# Tuning a minibinder against malate dehydrogenase

The target is malate dehydrogenase from Pseudoduganella aquatica: MDTPPLPASGQGNVEHLDFLRNLLLNFHQFAMQLRHRHGQRDPVTIEDEYDVQDLLHALLRLKFTDIRPEEYVPSYASKCSRTDFYLPALKTFIEVKKTRDTLRTKELSDQLIIDITRYRAHPGCSRLICFVYDPDGLIQNPAGIESDLNSDSDGFEVLVVIQPQR

The starting binder is: WTTIDDGSLSFLAQFAAAQPAIAVFIQRSRKRRKQRKLRKKGKKNDKDDDDDGDDIDIIRIIRIIIRS

The two are predicted to dock like this:
Amino acid sequence: MDTPPLPASGQGNVEHLDFLRNLLLNFHQFAMQLRHRHGQRDPVTIEDEYDVQDLLHALLRLKFTDIRPEEYVPSYASKCSRTDFYLPALKTFIEVKKTRDTLRTKELSDQLIIDITRYRAHPGCSRLICFVYDPDGLIQNPAGIESDLNSDSDGFEVLVVIQPQR
Amino acid sequence: WTTIDDGSLSFLAQFAAAQPAIAVFIQRSRKRRKQRKLRKKGKKNDKDDDDDGDDIDIIRIIRIIIRS
């Protein structure tokens, strides 16, 4: 009963998933440190979704050696290839969004539902993490959205992380 | 705000050491995206192989973190 199945347990996967959760939960703090790096002359501000992807990619490299940008092709107009990371060690896809004036609570929720449906149909996907960076607080009730969309059933887990939260 | 995990002190130190390189990486990525947009608007150029530049910048970040 307490025979440790350490040889086959994949203990690195649990530690890697915990690292990823902590990274996402603290992402805004890292972004704020970049903003105040050079004072008023040359701050680095996370302004759009591509900046979120770049910072996330750099942070992932602290722990993961195999990071694959996966092109997702159900819609060529979506530019999904720039927003998707695949972490083979965790069989996990990461979708990144940044809120803006035209992507608030309703638009975000609609996009998340579409993404969840698309990734659920993907045969190689065991987990989808949807990271939503909301530095301006444009999302009403982010914990409610997370609770409504998070799920773990039939070998497919959805984890929505909206940060920062109040 | 509640969570930097105390077990993540090594991660915070690694970020602090890598922060200048990460800032440069983001700025270069912005410049490359802006230059690709200008090239597509003004002309088509078949020798546009800047994918190696992004990989090199990320590798530099990793090397700084590992060595520090």

All structures and mutation effects here are computed predictions, not measurements.

## Round 1: Q14I + F25K

Binder Q14 grazes target L62, and F25 rests on target D54 and A58. Is a colleague right to expect weaker binding from this pair?

Result: Yes, predicted binding is far weaker, with no reliable pose. Lysine could pair with D54 but may replace the ring's packing poorly. The starting design remains the template, the base for further mutations.

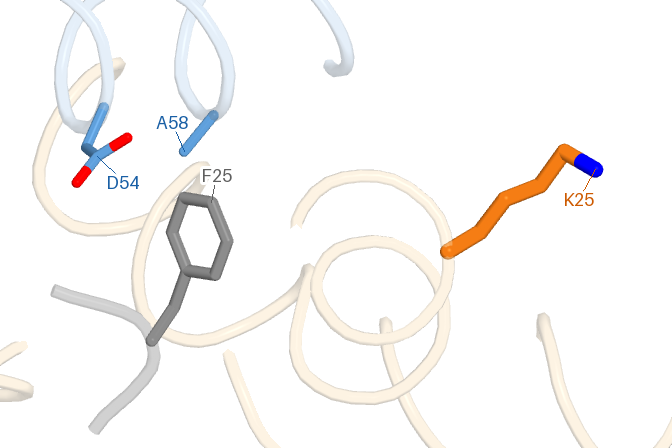
F25K overlaid on the template's pose near target D54 and A58, with the old side chain gray, the new orange and target residues blue. In every panel, a dashed line is a polar contact in that particular model; a bond that most other predictions lack is treated as absent in the text.

## Round 2: I4Y + Q27L

Binder loop residue I4 brushes target N26, while Q27 lies against target V44. How does the variant fare against the template?

Result: It fares far worse, and its modelled position is uncertain. Leucine seems a natural partner for valine, so the contacts offer little explanation.

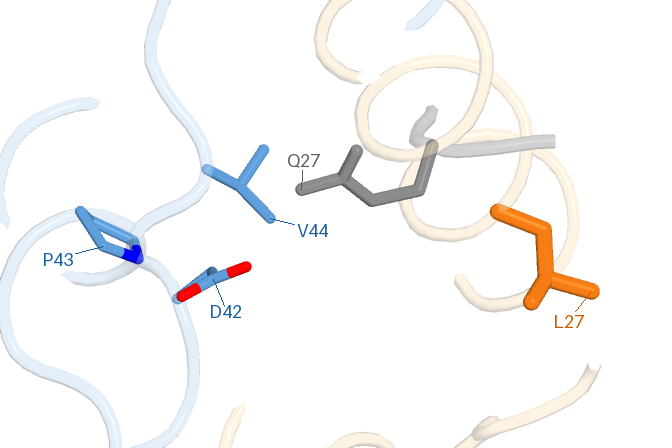
Q27L beside target D42, P43 and V44.

## Round 3: A23G + R33K

Binder A23 lightly touches target L34 and V44. R33 lies on target Y50 and forms salt bridges with D51 and D54. Would these mutations improve the binder?

Result: Probably not; it looks far worse and has no dependable pose. Lysine keeps the charge but may not span both aspartates, and glycine can loosen a helix.

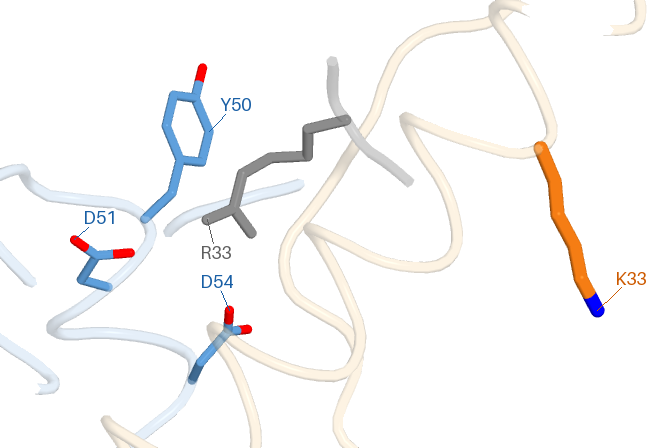
R33K overlaid on the template's pose near target Y50, D51 and D54.

## Round 4: L12M + R33P

Binder L12 sits against target F30, and R33 bridges the target's two aspartates. Do these mutations hurt predicted binding?

Result: Yes, badly, and no convincing pose emerges. Proline removes the charge and disrupts helices, making it the likelier cause.

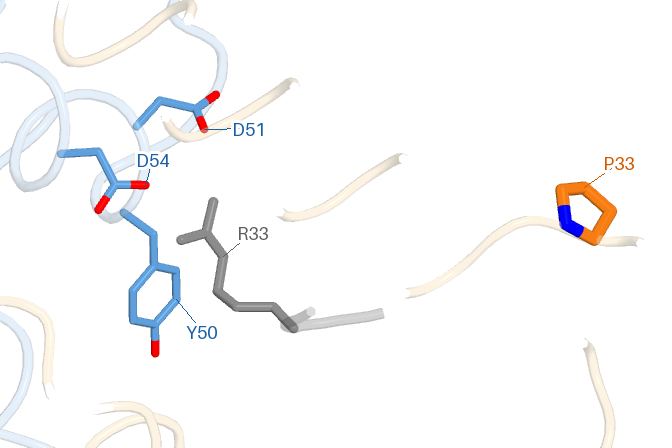
R33P overlaid on the template's pose near target Y50, D51 and D54.

## Round 5: I4V + I58V

Binder I4 only skims target N26, and I58, in the second helix, has no lasting target contact. Is a colleague right to predict weaker binding?

Result: Yes, it is computed to be weaker, with an uncertain pose. The contacts do not explain why such small trims matter.

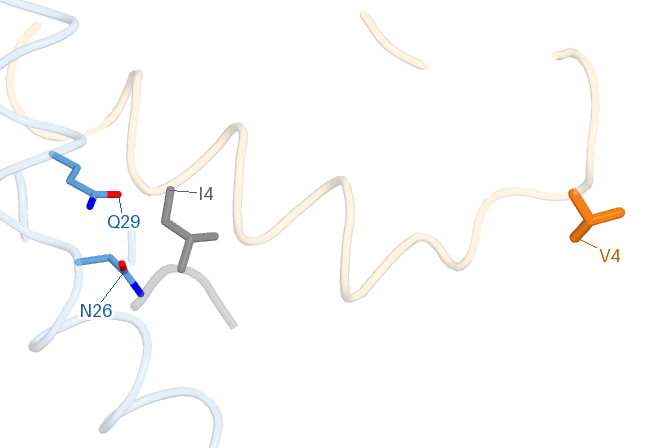
I4V overlaid on the template's pose near target N26 and Q29.

## Round 6: D5L + I26T + R30K

Binder D5 hydrogen-bonds to target N22, and I26 nestles against target V44, D54 and L55. R30 bonds to the target's T45 backbone and pairs with D51. How does this variant compare?

Result: It is predicted to fare far worse and cannot be placed reliably. Losing a hydrogen bond, hydrophobic bulk or arginine's forked tip could each contribute.

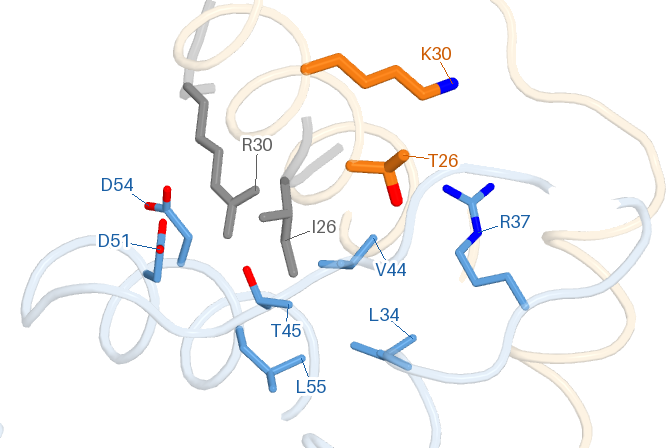
I26T + R30K among target V44, T45, D51, D54 and L55.

## Round 7: I22S + R33M

Binder I22 covers target A58, while R33 meets target Y50, D51 and D54. Would this pair make a better binder?

Result: Probably not; the prediction is far worse, with no trustworthy pose. Methionine cannot form salt bridges, and serine offers A58 little nonpolar cover.

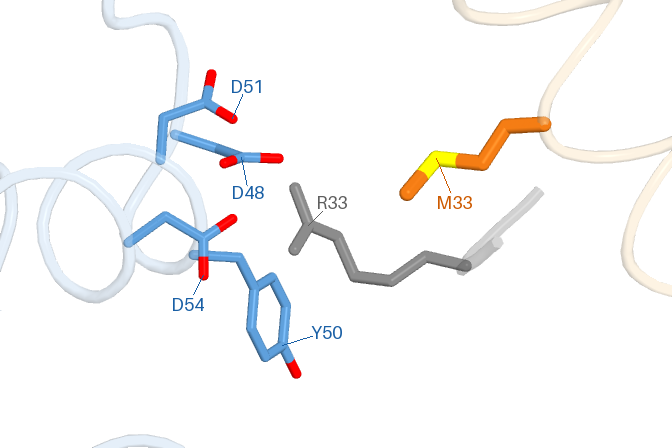
R33M overlaid on the template's pose near target Y50, D51 and D54.

## Round 8: F15L + Q19N

Binder F15 contacts target F30, Q33, L34 and L59, and Q19 reaches target L34 and R37. Is modelled binding harmed?

Result: Yes, severely, leaving the pose unsettled. Both replacements are shorter and may fall short of their partners.

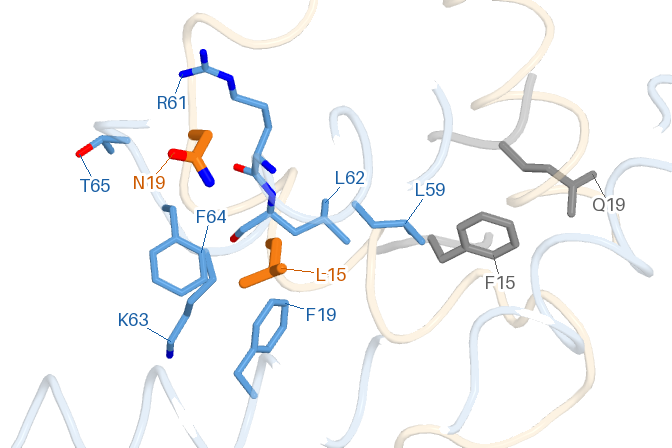
F15L + Q19N overlaid on the template's pose, with target F19, L59 and L62.

## Round 9: F11L + Q27R + S29M

Binder F11 sits among target F19, L23, F30, L59 and L62. Q27 touches target V44, and S29 grazes D54. A colleague expects poorer binding; do you agree?

Result: The prediction sides with the colleague and gives no firm pose. Leucine may underfill the hydrophobic pocket, though the other mutations could share the blame.

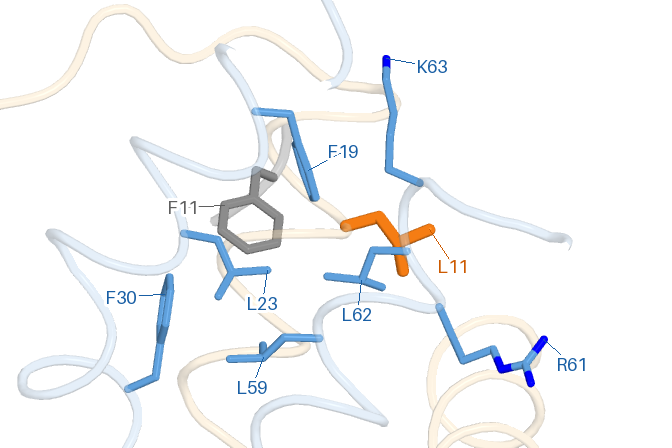
F11L overlaid on the template's pose near target F19, L23, F30, L59 and L62.

## Round 10: A23I + I66A

Binder A23 makes glancing contact with target L34 and V44, while I66 has no stable target partner. How does the variant fare?

Result: It is predicted to fare better and becomes the template. I23 presses on target L34 and V44, and A66 meets target L62. Binder I4 gains target F19, while D5, Q19 and I26 lose target N22, R37 and L55, respectively. Isoleucine plausibly fills a hydrophobic gap, and alanine may let the second helix approach, but neither is tested alone.

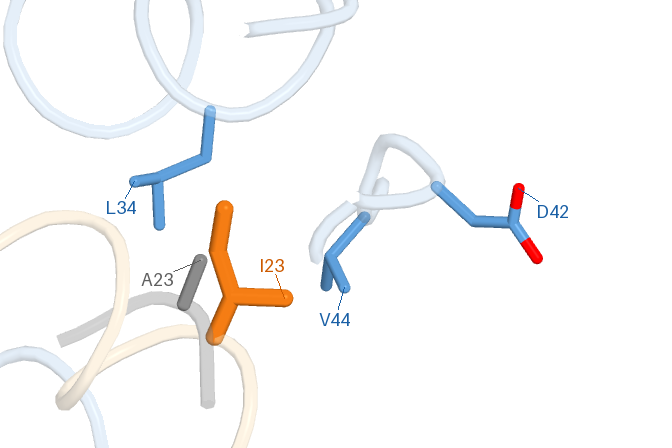
A23I beside target L34, D42 and V44.

## Round 11: F11D + F15W

Binder F11 occupies the target's hydrophobic pocket, and F15 now touches target F30, Q33, L59 and L62. Would these mutations help?

Result: Probably not; predicted binding is far worse, without a credible pose. Burying aspartate among nonpolar residues is likely costly, and tryptophan may crowd the site.

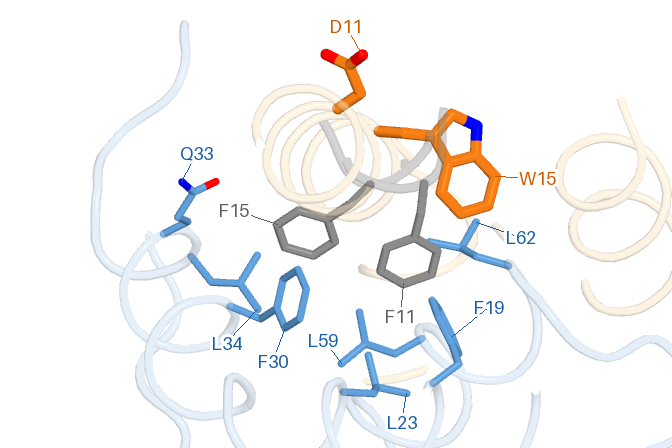
F11D + F15W overlaid on the template's pose near target F19, L23, F30, L59 and L62.

## Round 12: L12F + I59L + R63H

Binder L12 touches target F30. Binder I59 and R63 both lie against target R61, putting two positive charges close together. Does this trio hurt binding?

Result: No, it is predicted to help, and all three mutations join the template. F12 spreads across target N26, Q29 and F30, and binder L59 reaches target H57 and R61. H63 hydrogen-bonds to the target's R61 backbone and touches T65. Binder Q14 and I26 pick up target L62 and L55, while I4 and I23 lose F19 and V44. Broader packing and relief of charge repulsion probably both contribute.

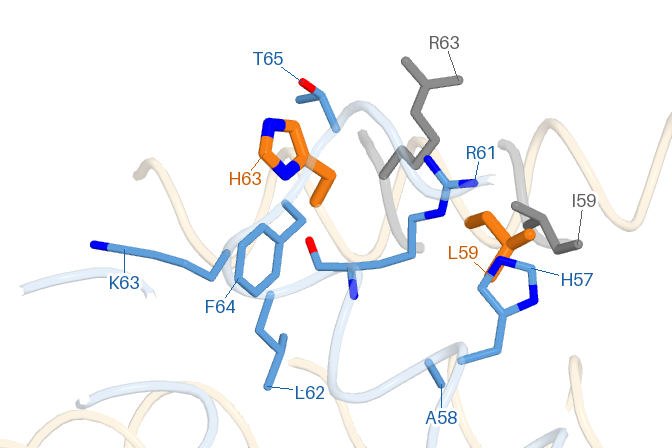
R63H + I59L beside target H57, R61 and T65.

## Round 13: S29R + I56E

Binder S29 now hydrogen-bonds to target D54, and I56 has no persistent target contact. Is a colleague right to expect weaker binding?

Result: No, predicted binding is stronger, so this becomes the template. R29 lies along target D54 and forms a salt bridge with it, while E56 pairs with target R61. Binder I26 and H63 also gain packing on D54 and R61, respectively. Matching opposite charges is the likely benefit, though each mutation's share is unknown.

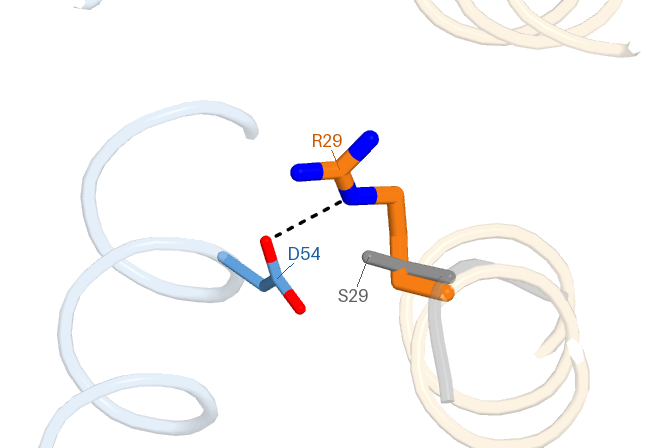
S29R beside target D54.

## Round 14: Q19M + V24Q

Binder Q19 rests on target L34, and V24 brushes target R41. How does this variant compare with the template?

Result: It fares worse in the prediction and is set aside. M19 reaches target Q33, L34 and H38, but Q24 finds no lasting partner. Binder F12 loses target Q29, and F15 loses L34, so methionine may gain its contacts at its neighbors' expense.

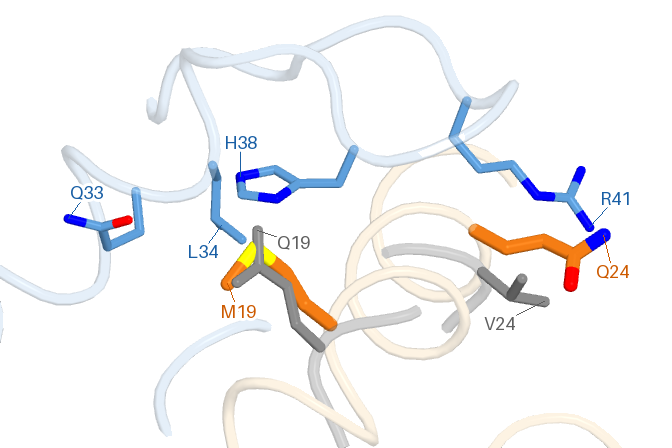
Q19M + V24Q with target Q33, L34, H38 and R41.

## Round 15: W1D + F15M

Binder W1 makes no regular target contact, while F15 lies against target F30, Q33, L34 and L59. Would this pair improve the binder?

Result: Probably not; predicted binding looks unchanged, and the template stays. D1 remains free, M15 keeps target F30 and L59, and binder P20 gains target R41. Flexible methionine apparently preserves the essential hydrophobic contact without a ring.

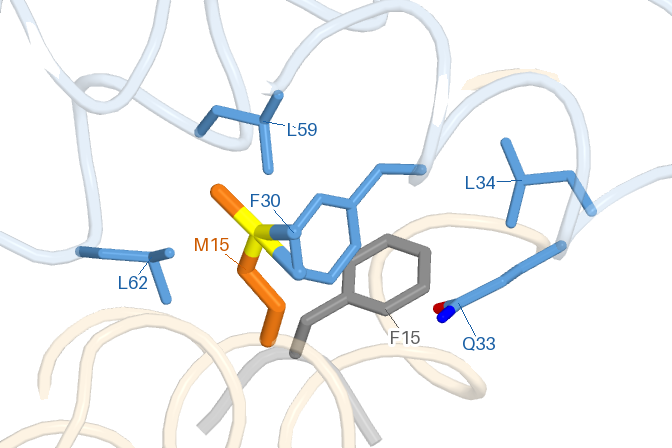
F15M beside target F30, Q33, L34 and L59.

## Round 16: D5E + I26A

Binder D5 hydrogen-bonds to target N22, and I26 leans on target D54 and L55. Do these mutations hurt modelled binding?

Result: Yes, greatly, and the pose becomes uncertain. Alanine probably leaves a gap over L55, though the longer glutamate may also fit poorly.

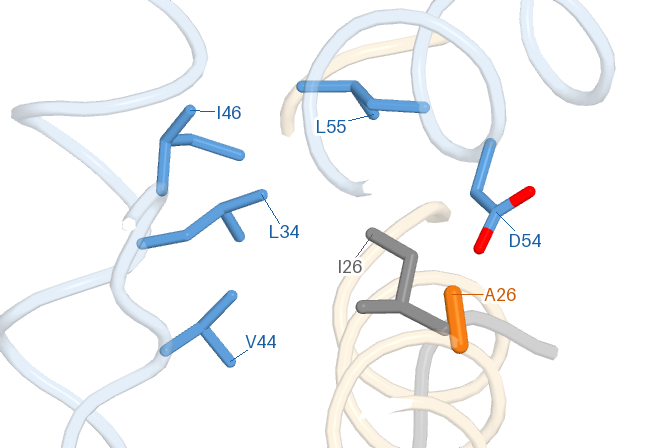
I26A near target V44, D54 and L55.

## What the target wants

The best design comes from round 13 and carries L12F + A23I + S29R + I56E + I59L + R63H + I66A. It has a confidently modelled interface and is predicted to bind far better than the start.

Its sequence is: WTTIDDGSLSFFAQFAAAQPAIIVFIQRRRKRRKQRKLRKKGKKNDKDDDDDGDDEDILRIIHIIARS

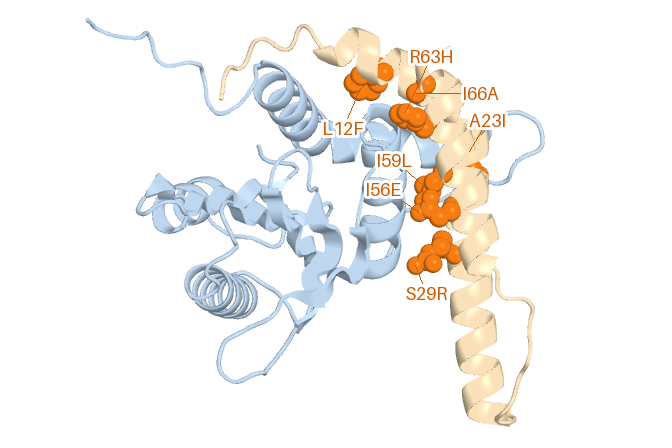
The final complex, with the target pale blue, the binder pale orange and side chains that differ from the start as orange spheres.

Every round combines mutations, so lessons about single positions are inferences. On the target's hydrophobic face, the predictions favor binder F11 in the pocket of F19, L23, F30, L59 and L62, flanked by F12 and by phenylalanine or methionine at 15. Binder isoleucines at 22, 23 and 26 cover target A58, L34 and L55, and the ring of F25 lies over target D54 and H57.

Target D51 and D54 favor arginines at binder positions 29, 30 and 33. Around target R61, the predictions prefer binder E56, L59 and H63, with a small A66 against target L62.

They argue against shrinking the central hydrophobic residues, burying a charge at 11, replacing R30 or R33 even with lysine, putting glycine or proline into the contact stretch of the first helix, and placing positive charge beside target R61.